# Fitting an antibody Fv to a bacterial deaminase domain

The surface covered by this binder was a patchwork of loops, strands and helices, where acidic and basic side chains lay close to a pair of aromatic ones. It belonged to a bacterial CMP/dCMP-type deaminase domain-containing protein. All structures and binding outcomes here came from computational prediction, with nothing measured in the laboratory.

Target sequence: MEQKLFQAAKVFMESRYPTGWGGVAALATESGKILISVAPETGNDALSLCMEVGACLEAHKINEKITHSLCICRESEHSNILILTPCGICQERLSYWGGDVLVAVSTAENKLLFKPLRELMPYHWSIVNGVQL

Starting antibody Fv: VH: DVQLQESGPSLVKPSQTLSLTCSVTGDPDKVHRLSWIRKFPGNRLEYMGYVLSEEYNIYNPSLKSRISITRDTSKNQYYLDLNSVTTEDTATYYCANTAGTYWGQGTLVTVSA VL: DIVLTQSPATLSVTPGNSVSLSCRASQSIRGFLHWYQQKSHESPRLLIKYATTRLSGIPSRFRGRGRGTRFRLSINSVETEDFGMYFCQQSFSSSYTFGGGTKLEIK

Structure prediction before any mutation:
Amino acid sequence: MEQKLFQAAKVFMESRYPTGWGGVAALATESGKILISVAPETGNDALSLCMEVGACLEAHKINEKITHSLCICRESEHSNILILTPCGICQERLSYWGGDVLVAVSTAENKLLFKPLRELMPYHWSIVNGVQL
Amino acid sequence: DVQLQESGPSLVKPSQTLSLTCSVTGDPDKVHRLSWIRKFPGNRLEYMGYVLSEEYNIYNPSLKSRISITRDTSKNQYYLDLNSVTTEDTATYYCANTAGTYWGQGTLVTVSA
Amino acid sequence: DIVLTQSPATLSVTPGNSVSLSCRASQSIRGFLHWYQQKSHESPRLLIKYATTRLSGIPSRFRGRGRGTRFRLSINSVETEDFGMYFCQQSFSSSYTFGGGTKLEIK
Repeated sequence: MEQKLFQAAKVFMESRYPTGWGGVAALATESGKILISVAPETGNDALSLCMEVGACLEAHKINEKITHSLCICRESEHSNILILTPCGICQERLSYWGGDVLVAVSTAENKLLFKPLRELMPYHWSIVNGVQL
Repeated sequence: DVQLQESGPSLVKPSQTLSLTCSVTGDPDKVHRLSWIRKFPGNRLEYMGYVLSEEYNIYNPSLKSRISITRDTSKNQYYLDLNSVTTEDTATYYCANTAGTYWGQGTLVTVSA
Repeated sequence: DIVLTQSPATLSVTPGNSVSLSCRASQSIRGFLHWYQQKSHESPRLLIKYATTRLSGIPSRFRGRGRGTRFRLSINSVETEDFGMYFCQQSFSSSYTFGGGTKLEIK
């Protein structure tokens, strides 16, 4: 799944953003569906949404559990594809599906590496209610 | 489409290791989180554990000291090892995906002297 | 572990009548509850995923409801092929668990 998810995101990014900056999120569900989303470039940063939001909402609409999340970007068609750790807001959104969601993380080597979400949030606030991620 | 098939011995002696294989045919991405479930006499189901990824497995805490789930992606096979079995481990063993949409036929394993 | 308590343990019904099976969780599991049917000598069959979503090929007489700690499976106008065991299963925690089952039998 991990390599398939990366290829799906890459193919869509190359098609949707053939030149210039591109950024894509690709999420997998437990049934094996791949959900791809992008975020609009807004002139008002208070209205900005993470690339993952569209796919998160789609997963909930179709009532399926997210199992994987991957974000990629590139500066241009001539640049390397970078893997982006989800931001703190997107980590919290993904936690709806639990700490077993595998998220692609940034590494110094820019390698395809997935970690359980709970490892990114080892002190998640839910523990005060007896719920470990 | 996807098919799952359990294979292994039908009889295991106490204190030995129970070892089962789940063979997957068809699209492996539809079974990316493979699980093992067993049904005891008396119709009780127990989720034994599942593969989260190549590096991570989730095990039932009651089995954590005795269970191992591994895989060979080149053969499209998953393996269950349950160490130090007793007669209480007599059950029908199933492999399935965690979504629950694909199940093997199940294999009865009897633990008896 | 999250304990799922199914009731009743056995439910006797005449074909054509409707029934409702209960599953109660020891803590909130939101909507991460699934319903399985298992007939004698068969593998479990997933009927309803995520409390309410019926799988393709499952008859519309099966309906799932609930969220949080209380869930129900309804079978409207029970047919003879519906007799067997019914299990709920949660996928909210990483340690998945099944309920103890409800046996649906002919009255």

The prefixes H: and L: mark the binder's heavy and light chains, and unprefixed residues belong to the target. Numbering runs sequentially along each chain rather than by an antibody scheme.

In the starting model, the heavy chain reached K4, E30, T67, D100 and the area around K115, while the light chain covered N63 to K65, Y96 and W97. Each round applied its swaps to the baseline, the best design up to then.

## Round 1: H:D29->L + L:F32->L + L:S91->R

H:D29->L + L:F32->L + L:S91->R gave a much poorer predicted binder. H:D29 in CDR-H1 had formed a salt bridge with K4, L:F32 in CDR-L1 had rested against Y96 and W97, and the backbone of L:S91 in CDR-L3 had hydrogen-bonded to K65. The variant could not be placed reliably. A lost charge pair, a lost ring or a new positive charge near K65 could each have contributed.

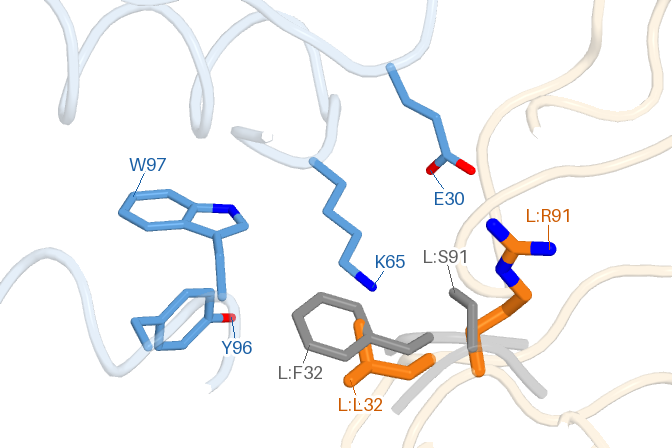
L:F32->L and L:S91->R overlaid on the earlier pose near E30, K65, Y96 and W97, with old side chains gray, new ones orange and target residues blue. Here and below, any dashes link polar atoms that lie close in one sampled model; the discussion ignores those that don't recur across predictions.

## Round 2: L:R30->T

With L:R30->T, the design became a poorer predicted binder. This CDR-L1 arginine had lain against Y96 and hydrogen-bonded to its backbone. The threonine variant had no dependable pose, perhaps because so short a side chain could not reach that far.

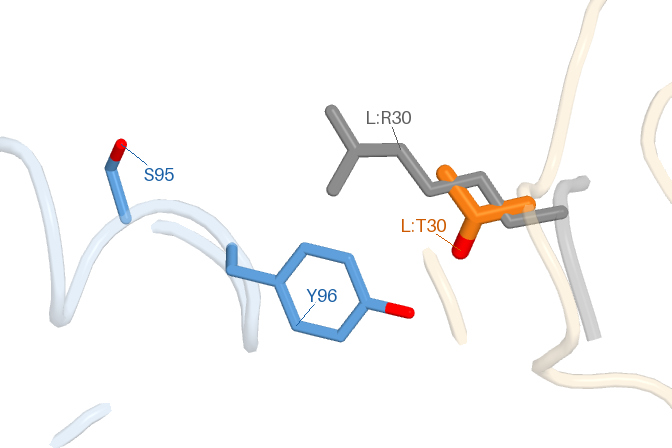
L:R30->T beside S95 and Y96.

## Round 3: H:E55->Y + H:I58->D + L:Y96->R

The combination H:E55->Y + H:I58->D + L:Y96->R was a far poorer predicted binder. In CDR-H2, H:E55 had only grazed L113 and K115, and H:I58 had brushed D100. L:Y96 in CDR-L3 had hydrogen-bonded to K65. No trustworthy pose emerged. Placing aspartate near D100 and arginine near K65 may have caused repulsion, but neither swap was tested alone.

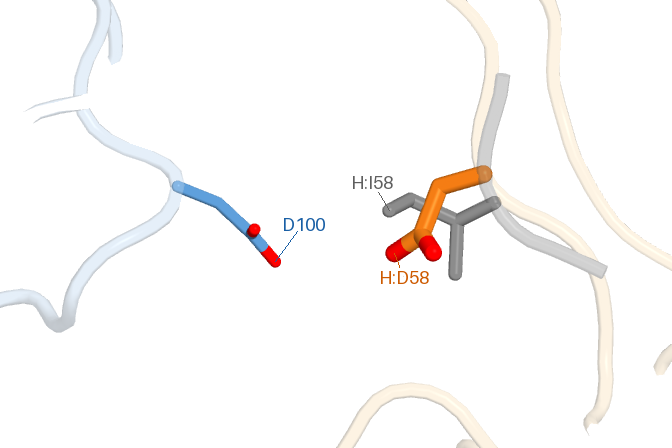
H:I58->D near D100, superimposed on the earlier pose.

## Round 4: H:R33->Y

H:R33->Y alone made a much poorer predicted binder. From CDR-H1, the arginine had packed against T67 and hydrogen-bonded to the backbones of T67 and D100. Tyrosine left the binding arrangement uncertain, probably because a rigid ring with a hydroxyl cannot replace arginine's spread of hydrogen-bond donors.

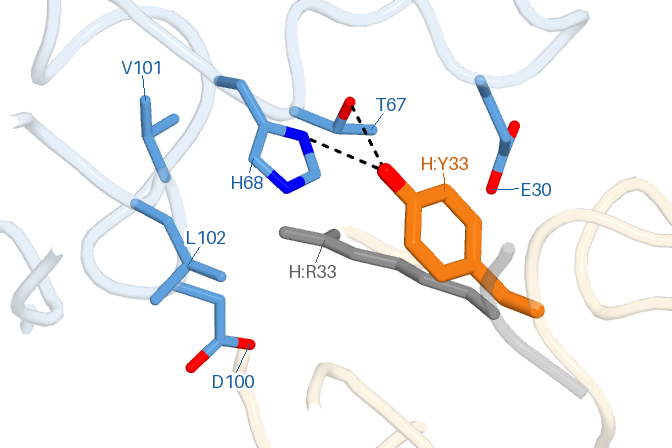
H:R33->Y among E30, T67, H68, D100 and L102.

## Round 5: H:R33->M + H:A99->D + L:K49->S

A far poorer predicted binder came from H:R33->M + H:A99->D + L:K49->S. Methionine lacked the donors of H:R33. H:A99 in CDR-H3 had touched E30 and hydrogen-bonded to it through the backbone, so aspartate there risked repulsion. The framework residue L:K49 had paired with E64. With no reliable pose, these possible costs could not be separated.

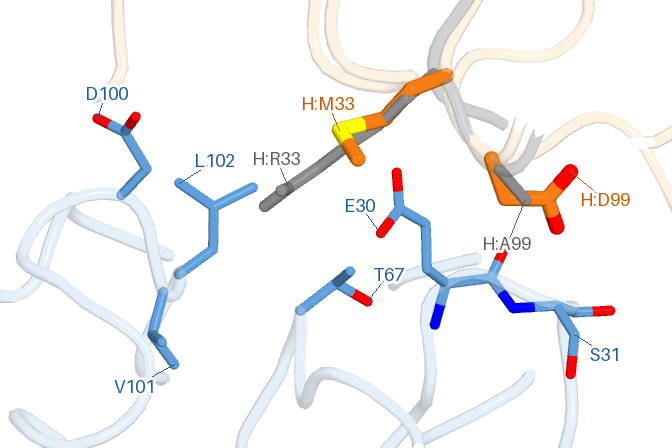
H:R33->M and H:A99->D laid onto the earlier pose near E30, T67 and D100.

## Round 6: L:Y50->F

L:Y50->F produced a better predicted binder and became the baseline. The CDR-L2 tyrosine had hydrogen-bonded to E30, made a backbone hydrogen bond to N63, and packed against N63 and K65. Phenylalanine kept only the N63 packing. Elsewhere, H:H32 gained a hydrogen bond to T67, and H:S53 lost touch with L102.

These contacts did not readily explain the gain. Burying a hydroxyl carries a desolvation cost, which this one may not have repaid.

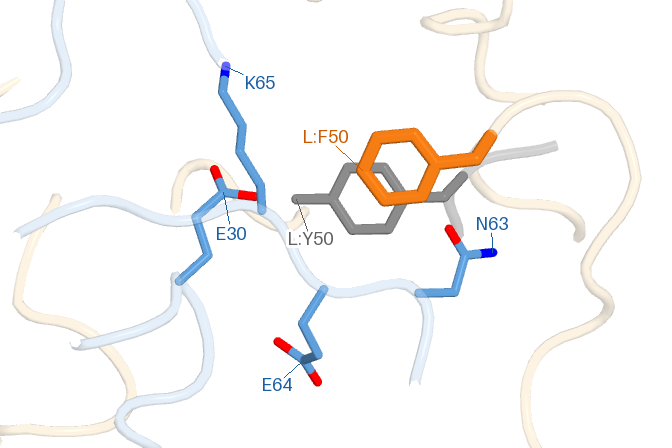
L:Y50->F next to E30, N63, E64 and K65.

## Round 7: L:F32->W

Introducing L:F32->W yielded a poorer predicted binder. Phenylalanine in this baseline had touched Y96, whereas the larger indole reached W97 as well, and H:S53 regained L102. The added packing left the decline unexplained.

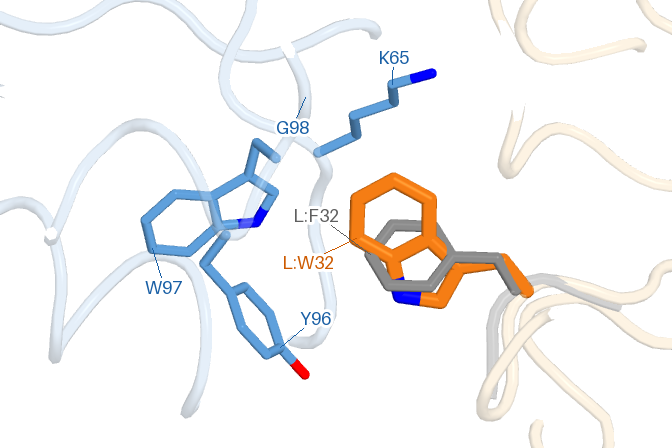
L:F32->W alongside K65, Y96 and W97.

## Round 8: L:F32->N

The L:F32->N variant was a much poorer predicted binder. Asparagine traded ring packing on Y96 for a hydrogen bond to its backbone. L:Q27 picked up V131 and the Q132 backbone, and L:R30 bonded to the S95 backbone. Meanwhile, H:D29 lost its packing on M1 and K4, and H:R33 lost its bond to D100. This pattern suggested that the Fv had tilted toward its light chain at the heavy chain's expense.

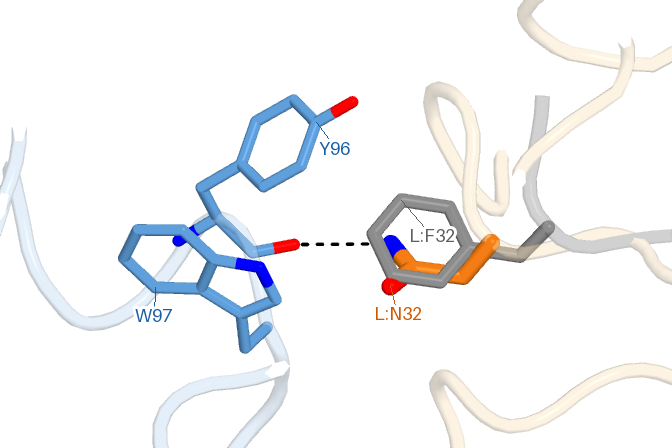
L:F32->N facing Y96 and W97.

## Round 9: H:Y56->S + L:K49->F + L:S91->T

Together, H:Y56->S + L:K49->F + L:S91->T made a far poorer predicted binder. H:Y56 in CDR-H2 had hydrogen-bonded to K115 and rested on P116. In this baseline, L:K49 had bonded to the N63 backbone, and the L:S91 backbone to K65. No credible pose was found. Serine's short reach and phenylalanine's lack of a side-chain donor were both plausible causes.

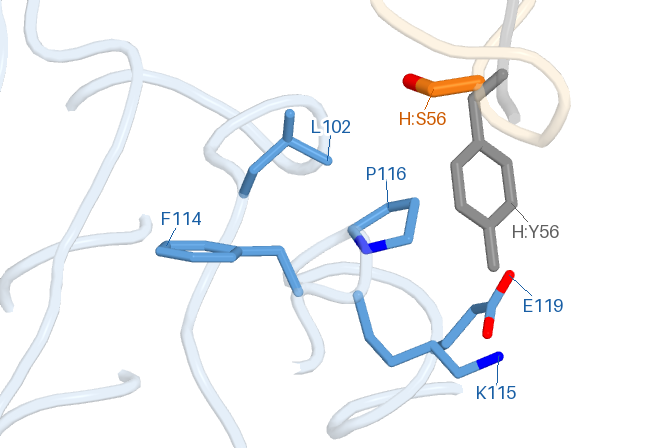
H:Y56->S overlaid on the earlier pose near K115, P116 and E119.

## Round 10: H:D29->K + H:L52->F + L:R30->I

H:D29->K + H:L52->F + L:R30->I resulted in a much poorer predicted binder. Lysine reversed the charge that had paired with K4, phenylalanine added bulk where H:L52 in CDR-H2 had met D100, and isoleucine could not supply the side-chain hydrogen bond of L:R30 to Y96. The pose was too uncertain to assign blame.

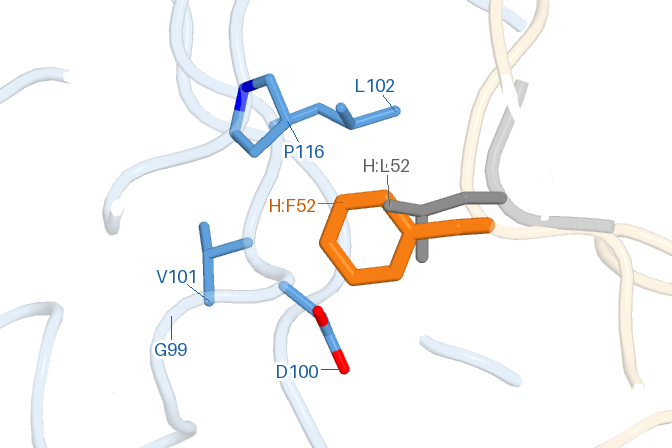
H:L52->F superimposed on the earlier pose near D100, L102 and P116.

## Round 11: H:Y56->L

On its own, H:Y56->L left a far poorer predicted binder, with no convincing pose. Leucine offered neither a hydroxyl for K115 nor a flat ring for P116. Serine in round 9 had also lacked the ring, so this site appeared to need tyrosine's shape, its polar tip, or both.

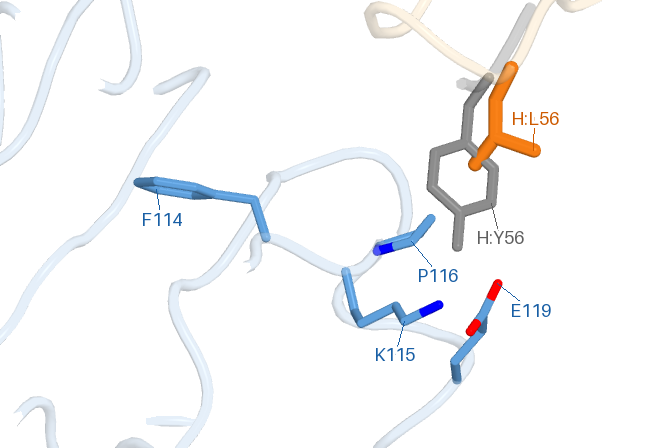
H:Y56->L beside F114, K115, P116 and E119.

## Round 12: H:N57->A + L:F32->W + L:F92->H

H:N57->A + L:F32->W + L:F92->H gave a better predicted binder, and all three swaps entered the baseline. L:W32 packed against K65, Y96 and W97, where phenylalanine had met only Y96. In CDR-L3, L:F92 had touched V131, but histidine held no lasting contact, and neither did either residue at H:57 in CDR-H2. H:T98 gained packing on E30, while L:R30 lost packing on Y96 and L:S91 lost its bond to K65.

Tryptophan alone had been unfavorable in round 7. One or both companion swaps therefore mattered, perhaps by letting the loops settle differently.

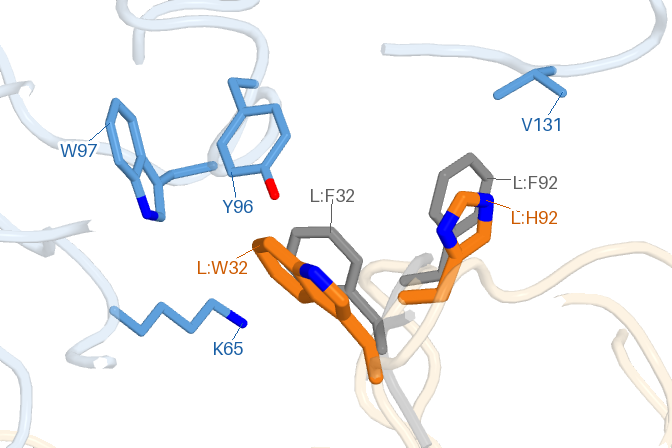
L:F32->W and L:F92->H near K65, Y96, W97 and V131.

## Round 13: H:H32->F + L:F50->Y + L:Y96->R

The set H:H32->F + L:F50->Y + L:Y96->R was a poorer predicted binder. In CDR-H1, H:F32 kept histidine's packing on M1 and T67 and added E30 and H68, but lost the hydrogen bond to the T29 backbone. L:Y50 recovered its original contacts. L:R96 formed a salt bridge with E30 but put positive charge beside K65, formerly the tyrosine's hydrogen-bond partner.

Elsewhere, H:Y56 gained E119 and L:R30 regained Y96 packing, while H:D29, H:T98 and L:W32 lost packing on M1, E30 and K65, respectively. Repulsion or the restored hydroxyl may have outweighed the gains.

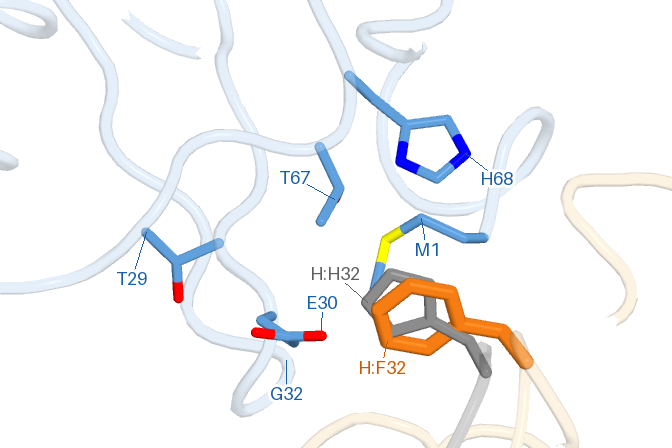
H:H32->F among M1, T29, E30, T67 and H68.

## Round 14: L:S91->D

With L:S91->D, a better predicted binder emerged and became the baseline. Serine had barely reached K65, whereas aspartate formed a salt bridge with it. The new carboxylate also lay near E30, but L:K49 gained a salt bridge to that glutamate, possibly offsetting the repulsion.

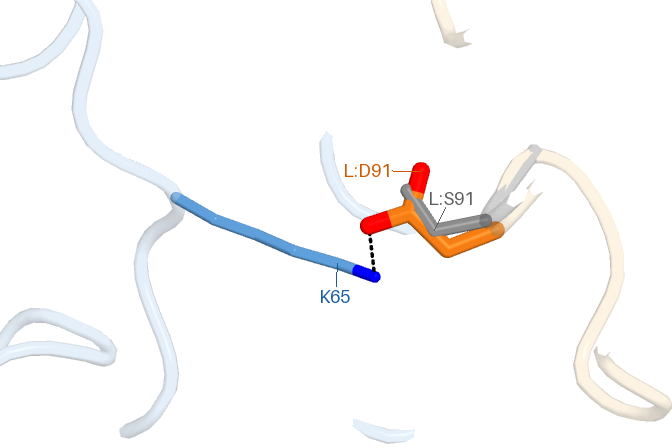
L:S91->D next to K65.

## The resulting design

The round 14 design was the best overall, a far better predicted binder than the start, with a confidently modelled interface. It carried H:N57->A + L:F32->W + L:Y50->F + L:S91->D + L:F92->H.

Final Fv: VH: DVQLQESGPSLVKPSQTLSLTCSVTGDPDKVHRLSWIRKFPGNRLEYMGYVLSEEYAIYNPSLKSRISITRDTSKNQYYLDLNSVTTEDTATYYCANTAGTYWGQGTLVTVSA VL: DIVLTQSPATLSVTPGNSVSLSCRASQSIRGWLHWYQQKSHESPRLLIKFATTRLSGIPSRFRGRGRGTRFRLSINSVETEDFGMYFCQQDHSSSYTFGGGTKLEIK

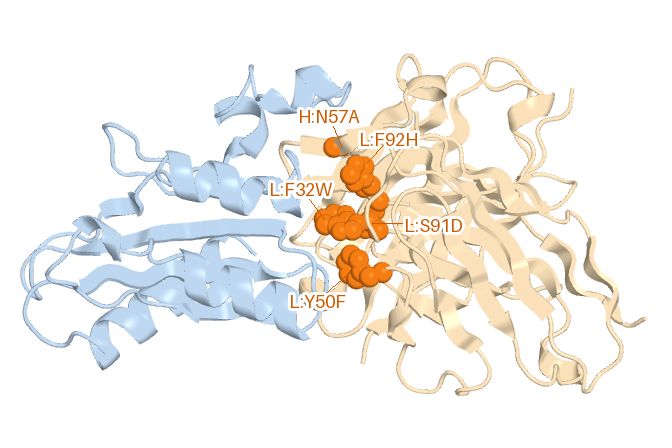
The whole final complex, with the target pale blue, the binder pale orange and side chains that differ from the start shown as orange spheres.

## What this target wants from a binder

The predictions favored keeping arginine at H:33 for the T67 and D100 backbones, tyrosine at H:56 for K115 and P116, and arginine at L:30 for the Y96 backbone. Around N63 and K65, they favored phenylalanine at L:50 and aspartate at L:91. The Y96 and W97 patch suited an aromatic at L:32, though tryptophan helped only in the company of H:A57 and L:H92.

Evidence was weaker for H:D29 opposite K4, L:K49 near E30 and L:Y96 beside K65, which were changed only in combinations. The predictions argued against a small polar residue at L:32 and, less firmly, against positive charge near K65 or negative charge near D100. Extra contacts alone did not reliably make a better predicted binder.